Q: The target is a bacterial clan AA aspartic protease: MGLTYAELKIENLFNNRSLQISALVDSGSVFMTIPEHIAAQLGFDSEEASTREVVLANAHRAVVPMVGPVRVWFGGRYCDLSALVLGDEPLLGAVPMEMMDLVRSPATQNLSVNPASPYIPVALTK

The starting binder is a nanobody, numbered sequentially along its chain: DVQLVESGGGLVQPGGSLRLSCAASGFTSSVKYYGWFRQAPGKEREFIGAIRRKGGSTFYAVSVKGRFTISRDNSKNTLYLQMNSLRPEDTAVYYCAATRSRVAIYDDFDYWGQGTLVTVSS

Modelled complex:
Amino acid sequence: MGLTYAELKIENLFNNRSLQISALVDSGSVFMTIPEHIAAQLGFDSEEASTREVVLANAHRAVVPMVGPVRVWFGGRYCDLSALVLGDEPLLGAVPMEMMDLVRSPATQNLSVNPASPYIPVALTK
Amino acid sequence: DVQLVESGGGLVQPGGSLRLSCAASGFTSSVKYYGWFRQAPGKEREFIGAIRRKGGSTFYAVSVKGRFTISRDNSKNTLYLQMNSLRPEDTAVYYCAATRSRVAIYDDFDYWGQGTLVTVSS
Repeated sequence: MGLTYAELKIENLFNNRSLQISALVDSGSVFMTIPEHIAAQLGFDSEEASTREVVLANAHRAVVPMVGPVRVWFGGRYCDLSALVLGDEPLLGAVPMEMMDLVRSPATQNLSVNPASPYIPVALTK
Repeated sequence: DVQLVESGGGLVQPGGSLRLSCAASGFTSSVKYYGWFRQAPGKEREFIGAIRRKGGSTFYAVSVKGRFTISRDNSKNTLYLQMNSLRPEDTAVYYCAATRSRVAIYDDFDYWGQGTLVTVSS
């Protein structure tokens, strides 16, 4: 199984700055995660940001900056959430995928909107 | 390039209070978090709590929450640990620590003091 990347638009809702990003699809991760340089380009100040206590994959506990709200777009769907500022590449975790009702095809490993949800309006998926 | 020196340890009776100090020097403007840790004889080092240098947000281990308070005096580059309602299980060497990381991993700080002994005994 190879890595799956999703092409996303991410938007800071306070200042309307936005970026196109390539995020690693990682269903083993819970949250939306962006690196510091992306947060800065969106206009967030990670040094002034709130923090959240999290448990990392190695079971260590950590305090991580949290920025938001951001709007994340994929396939005509969007969700609004806070993102963790952590690591060196963006990660699309399980929560934003569930909020947008996204699935990864077993055959192609591509990310798509769940075909069983054809009537969910983009503006009402939250 | 950050030096940390703890003081204020000593003998205290159960139920008592004690305030520890940690003097920080060197390139302290690069520090993102300060923390307090402790190590009882024969046990692994235990995270007590941390304070963010900018903004002063605090975080505590469950074992001390409500009893211990971390604060800072920015003008003196001094970190404090106020310990109330002390118990014999709080007996340990107490260390202050600092990290330059924006992510404070509870058991992985960059700079450490030498420690100060706190004994809680009747």

A: Every structure and every effect on binding here comes from computation rather than experiment.

Q: The first change is R102I in the binder's CDR3. The starting design has no reliable placement on the target, so the arginine's contacts are unknown. Does R102I hurt binding?

A: No, it is predicted to help, and this design becomes the baseline. The binder now takes a defined position, with I102 against target E36 and P65. A compact, branched hydrocarbon probably suits the proline ring and the glutamate's carbon stem better than a long, flexible arginine.

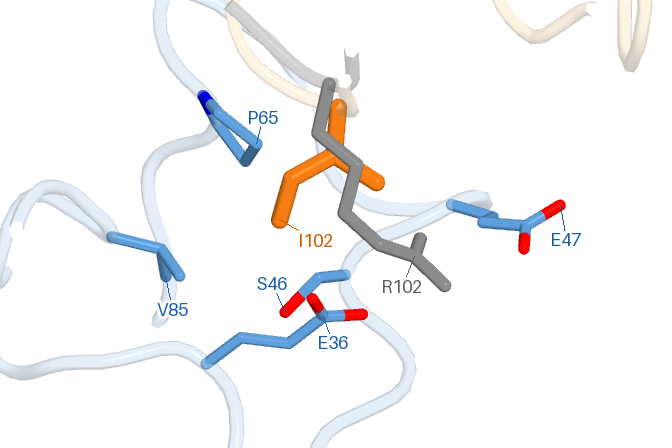
R102I near target E36 and P65, with the old side chain gray, the new one orange and target residues blue. Each close-up shows one of several predicted models, with close polar atoms joined by dashes; only those that persist from model to model count as bonds in the text.

Q: Besides that I102 contact, CDR3 has Y106, which lies against target E53 and R61 to V63, hydrogen bonding to E53 and, backbone to backbone, to R61. Would you expect I102T+Y106E to destabilise the complex?

A: Yes, it is likely to be greatly destabilised, and no dependable binding arrangement remains. Threonine offers less nonpolar surface, and glutamate may be repelled by target E53, but this pair cannot separate the two effects.

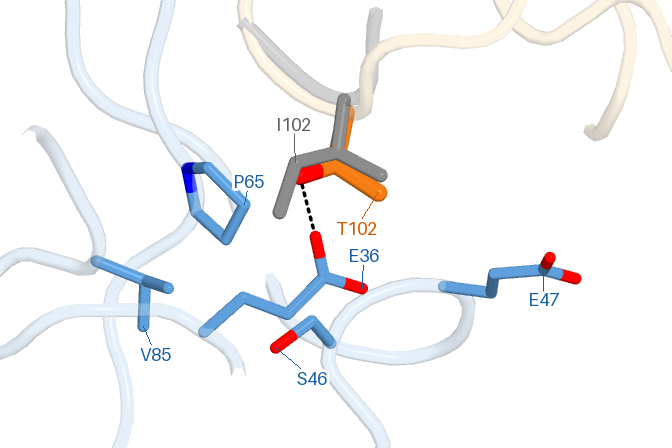
I102T beside target E36, S46, E47, P65 and V85.

Q: Binder I102 rests on target E36 and P65, and its neighbour V103 on target L86. Choose one label for I102W+V103F: beneficial, detrimental, or neutral.

A: Detrimental, and strongly so in the prediction. The binder can no longer be placed with confidence. One or both aromatic rings may be too bulky for the space the smaller side chains fill.

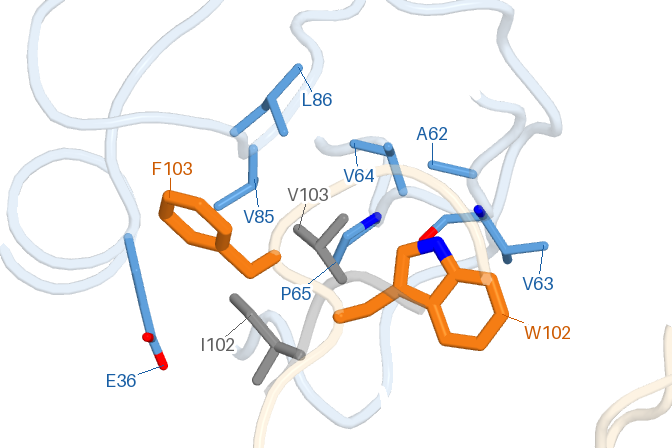
I102W+V103F laid onto the baseline's pose, near target E36, P65 and L86.

Q: In CDR2, R52 hydrogen bonds to the backbone of target S46, E47 and A49 and leans on T51. Does R52M+V103R, which also replaces the valine on target L86, improve binding?

A: No, predicted binding is much worse, with no clear docking position. Methionine cannot donate arginine's hydrogen bonds, while R103 brings a charge to a nonpolar contact. Either could be responsible.

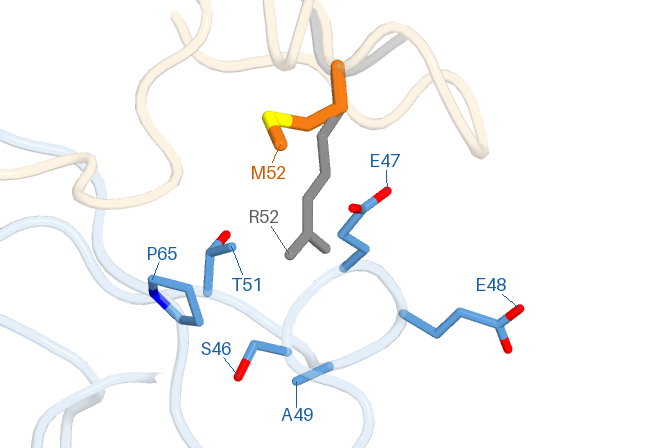
R52M overlaid on the baseline's pose, beside target S46, E47, A49 and T51.

Q: Y33 in CDR1 only grazes target T51 and V63. Does Y33A improve binding, or is it a liability?

A: It's a predicted liability. A33 makes no lasting contact, and the interface shifts. Binder F47 meets target V63, binder F59 meets target E53, binder K54 trades target E48 for D45 as its salt bridge partner, and binder R52 loses its bond to target A49. The tyrosine may hold its neighbours in place despite touching so little itself.

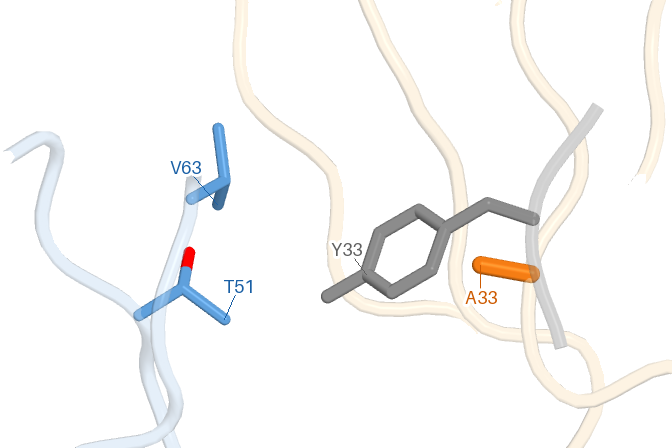
Y33A near target T51 and V63.

Q: K32, also in CDR1, lies against target E47 and forms a salt bridge with it. Which direction does binding move with K32V?

A: Sharply downward in the prediction, leaving the binder's position uncertain. Valine is short and uncharged, so the likely cause is the loss of a positive charge that can reach this acidic loop.

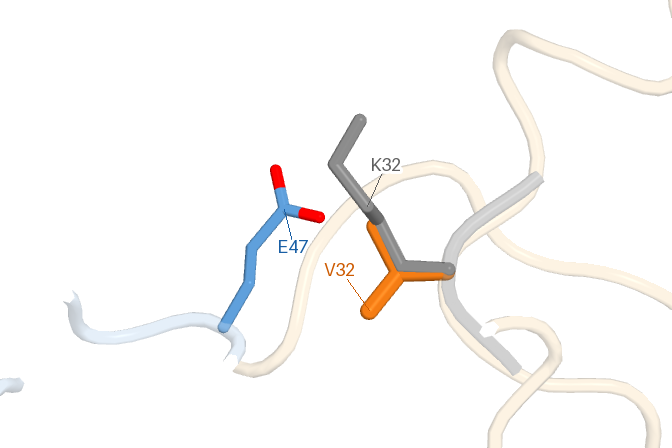
K32V superimposed on the baseline's pose, with target E47.

Q: K54 in CDR2 touches target E47 and pairs with the charge of E48, while binder V103 sits on target L86. Does K54R+V103M hurt binding?

A: Yes, it is expected to hurt, and the modelled complex is too uncertain to give contacts. Arginine keeps the charge, which casts suspicion on the longer, unbranched methionine, though neither change is tested alone.

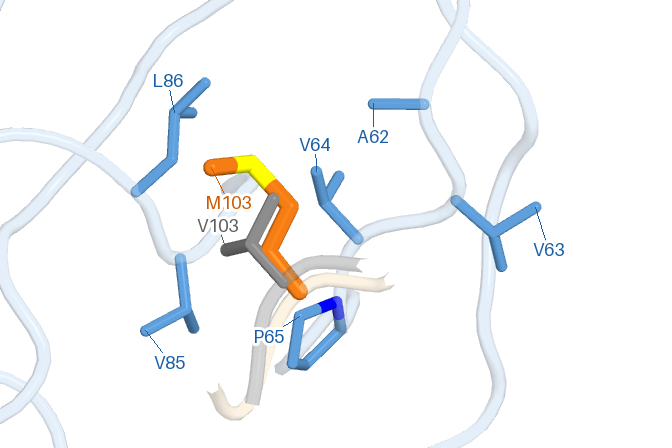
V103M near target V64, P65 and L86.

Q: G55 in CDR2 has no consistent contact, and I105 in CDR3 rests on target L56. Would you expect G55A+I105L to destabilise the complex?

A: No, the complex is likely stabilised, and both changes join R102I in the baseline. A55 brushes target E47 and E48, L105 lightly meets target L56, R61 and A62, and binder K54 loses its salt bridge to E48. These contacts don't explain the gain. Alanine might stiffen the loop, but neither change can take the credit alone.

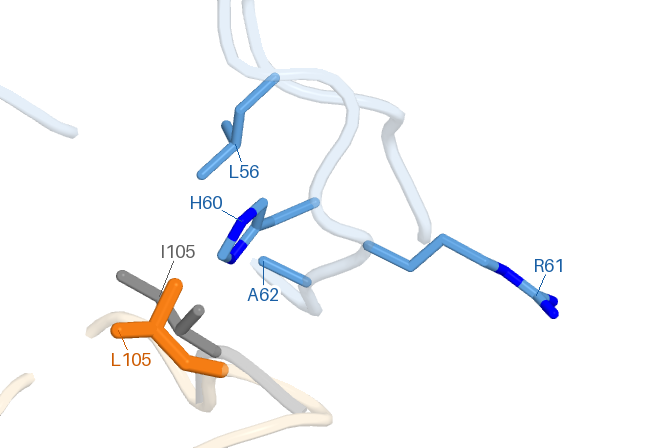
I105L beside target L56, H60, R61 and A62.

Q: V31 in CDR1 makes no regular contact with the target. Is V31I beneficial, detrimental, or neutral?

A: Neutral, as computed, so the baseline keeps valine. I31 finds no steady partner either, which probably explains why the extra carbon matters little. Binder K54 gains a salt bridge to target D45 without evident benefit.

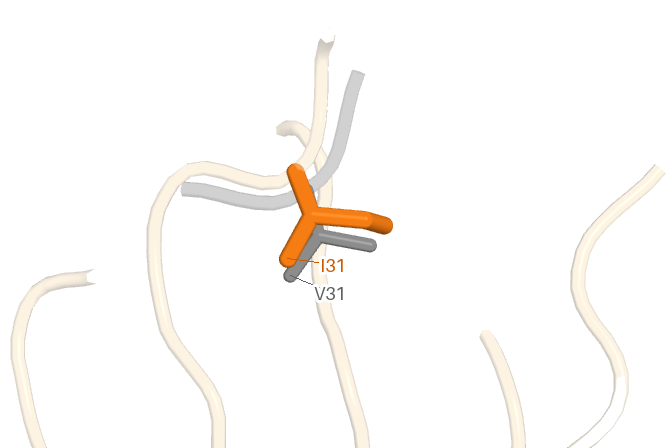
V31I, with no target residue close enough to draw.

Q: A104 in CDR3 shares a backbone hydrogen bond with target V63. Does A104L improve binding to the target?

A: Yes, predicted binding improves, and A104L enters the baseline. Leucine keeps the bond and adds side-chain packing on V63, a plausible source of the gain. Elsewhere, binder R53 and K54 gain salt bridges to target E47 and D45, respectively. Binder Y106 loses its backbone bond to target R61 and its contact with A62, and binder D107 loses a hydrogen bond to target H60.

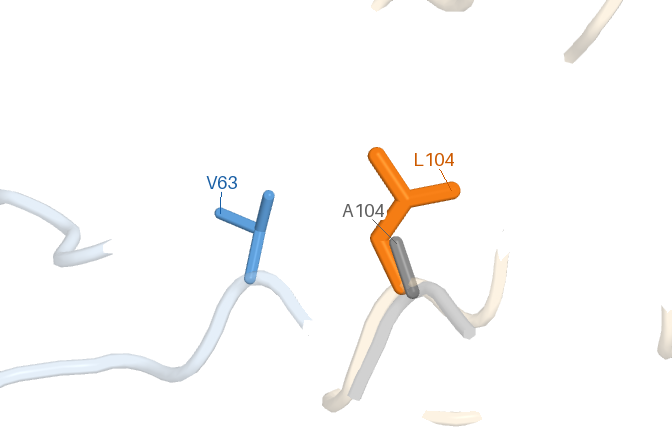
A104L next to target V63.

Q: Binder R52 bonds to the backbone of target S46, E47 and A49, and binder L104 holds target V63. Does R52Y+L104W improve binding, or is it a liability?

A: It's a serious liability in the prediction, and no trustworthy arrangement emerges. Tyrosine is unlikely to reproduce arginine's hydrogen bonds, and tryptophan may crowd V63. Their shares of the damage are unknown.

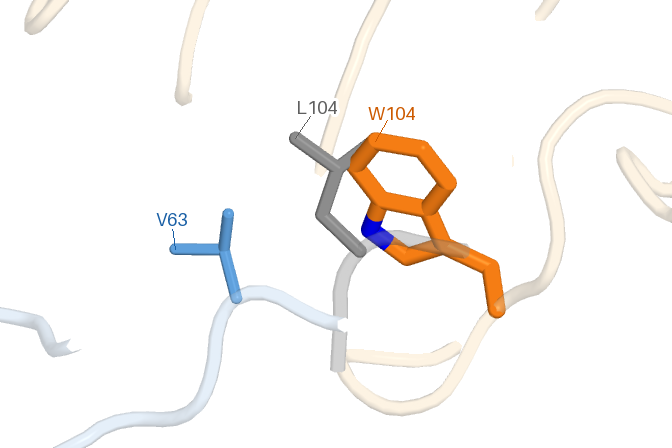
L104W laid onto the baseline's pose, next to target V63.

Q: R52L replaces that same backbone-binding arginine and nothing else. Which direction does binding move?

A: Steeply downward, as modelled, and the binder loses its defined position. This time the loss belongs to position 52. Leucine, like methionine and tyrosine, lacks the guanidinium group that probably anchors CDR2 to the target loop's carbonyl oxygens.

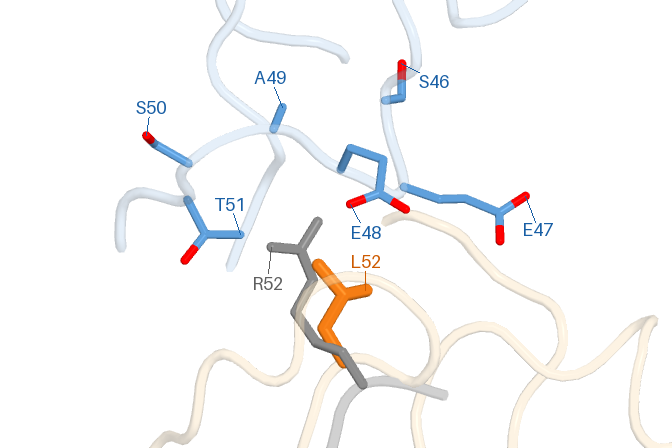
R52L beside target residues S46 to T51.

Q: F59 in CDR2 lies against target V63. Does F59H hurt binding?

A: No, predicted binding is essentially unchanged, and the baseline keeps phenylalanine. Histidine also rests on V63, suggesting that a smaller, more polar ring can do the same job.

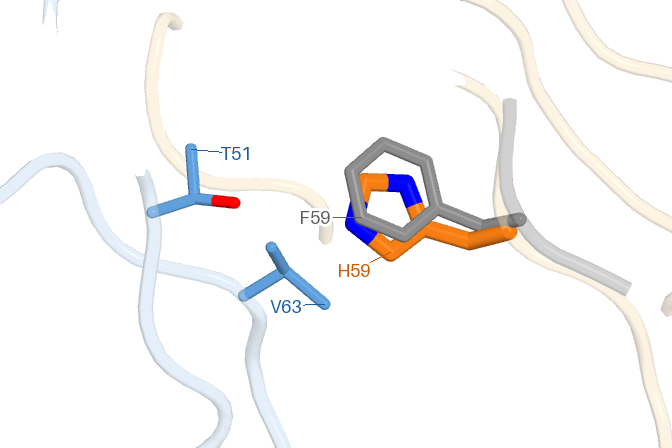
F59H near target T51 and V63.

Q: Binder I102 now contacts target E36, S46, E47 and P65, while D107 in CDR3 just skims target H60. Would you expect I102M+D107P to destabilise the complex?

A: Yes, it is likely to be severely destabilised. M102 keeps the same partners, and P107 has no stable contact. Binder L105 settles on target L56, but binder Y106 loses its hold on target E53, R61 and V63. Proline may distort the loop by restricting its backbone, although a poorer methionine fit cannot be excluded.

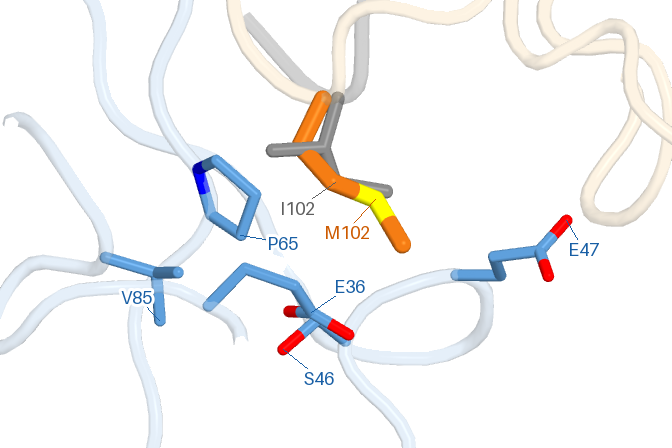
I102M among target E36, S46, E47, P65 and V85.

Q: Binder K32 now simply touches target E47. Binder K54 lies along target E47 and E48 and forms a salt bridge with D45. Choose one label for K32R+K54R: beneficial, detrimental, or neutral.

A: Beneficial, by prediction, and both are carried into the baseline. R32 forms salt bridges with target E36 and E47, and R54 with target D45, E47 and E48. Arginine's broad charged tip probably engages clustered carboxylates better than lysine's, though either change could supply most of the gain. The result also makes V103M the likelier problem in the earlier K54R+V103M design.

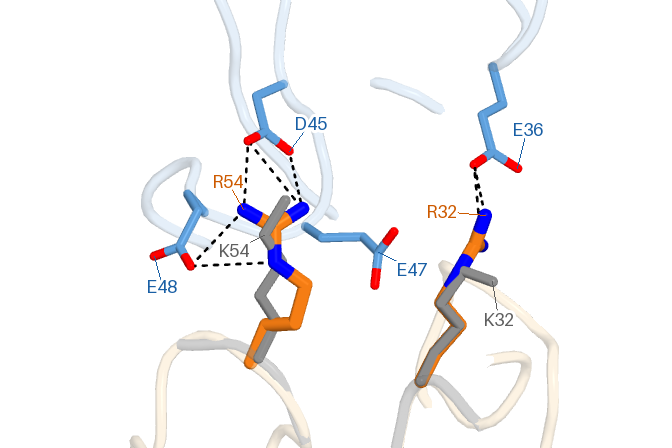
K32R+K54R with target E36, D45, E47 and E48.

Q: Beside R54 and its salt bridges, binder A55 makes faint contact with target E47 and E48. Does R54N+A55H improve binding?

A: No, it makes computed binding far worse. N54 hydrogen bonds to target E47 and E48, and H55 bonds to and rests on E48. However, the salt bridges from position 54 vanish, binder R53 loses its own to target E47, and binder R52 leaves target T51. Neutral hydrogen bonds seem a poor substitute for charge here, and histidine's bulk may also displace the loop.

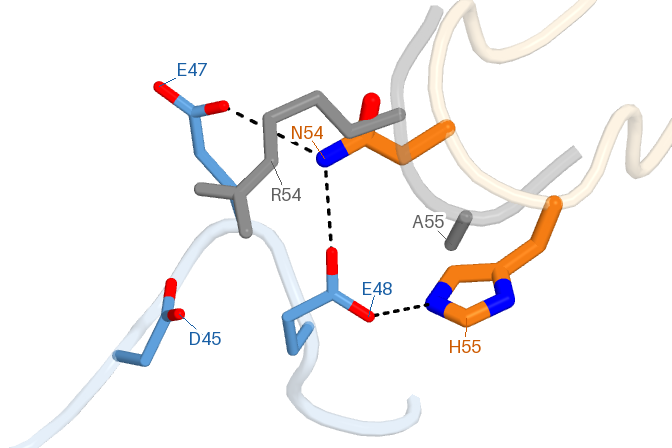
R54N+A55H beside target D45, E47 and E48.

Q: Binder R54 pairs with target D45, E47 and E48, while binder Y106 hydrogen bonds to target E53 and touches R61 and V63. Does R54K+Y106E improve binding, or is it a liability?

A: Neither; it's predicted to be neutral, so the baseline stands. K54 still touches E47 and E48 but keeps a salt bridge only to D45, and E106 has no persistent contact. Unless the changes offset each other, lysine suffices at 54 and the tyrosine matters less than its contacts suggest. That points toward I102T in the earlier I102T+Y106E design, although the baseline there is different.

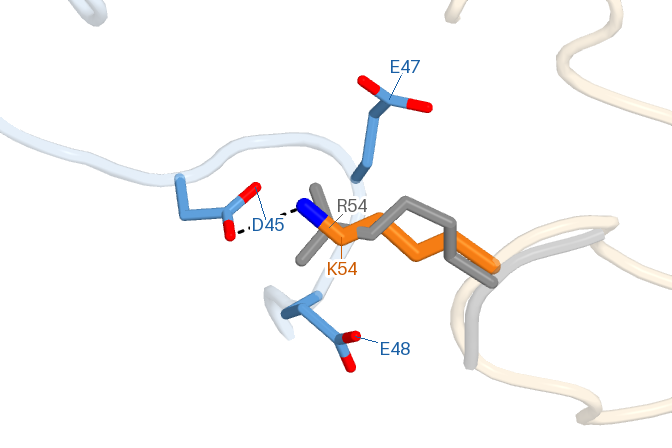
R54K beside target D45, E47 and E48.

Q: Which design is best overall?

A: The one carrying K32R+K54R+G55A+R102I+A104L+I105L. It has a confidently modelled interface and is predicted to bind far better than the start.

Its sequence is: DVQLVESGGGLVQPGGSLRLSCAASGFTSSVRYYGWFRQAPGKEREFIGAIRRRAGSTFYAVSVKGRFTISRDNSKNTLYLQMNSLRPEDTAVYYCAATRSIVLLYDDFDYWGQGTLVTVSS

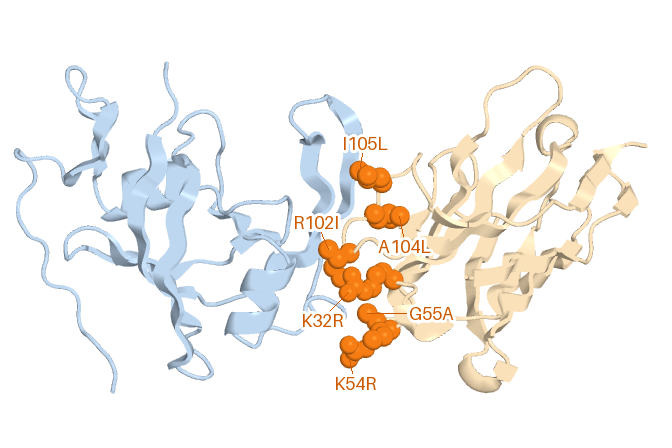
The final complex, with the target pale blue, the binder pale orange and the side chains that differ from the start as orange spheres.

Q: What does this target want from a binder?

A: The predictions favour positive charge facing target E36, D45, E47 and E48, supplied by binder R32, R53 and R54, with lysine apparently acceptable at 54. They also favour arginine at binder position 52 to grip the backbone of that acidic loop.

In CDR3 they favour medium-sized, branched nonpolar side chains: I102 against target P65 and E36, V103 against target V64 and L86, L104 packed and backbone-bonded to target V63, and L105 beside target A62. Binder Y33 appears worth keeping as support, while positions 31, 59 and perhaps 106 allow some variation.

They disfavour removing the charge at binder position 32 or 52, and probably at 54. Large aromatics at 102 to 104, threonine or methionine at 102, arginine or methionine at 103, and proline at 107 also look risky, though that evidence comes only from paired changes.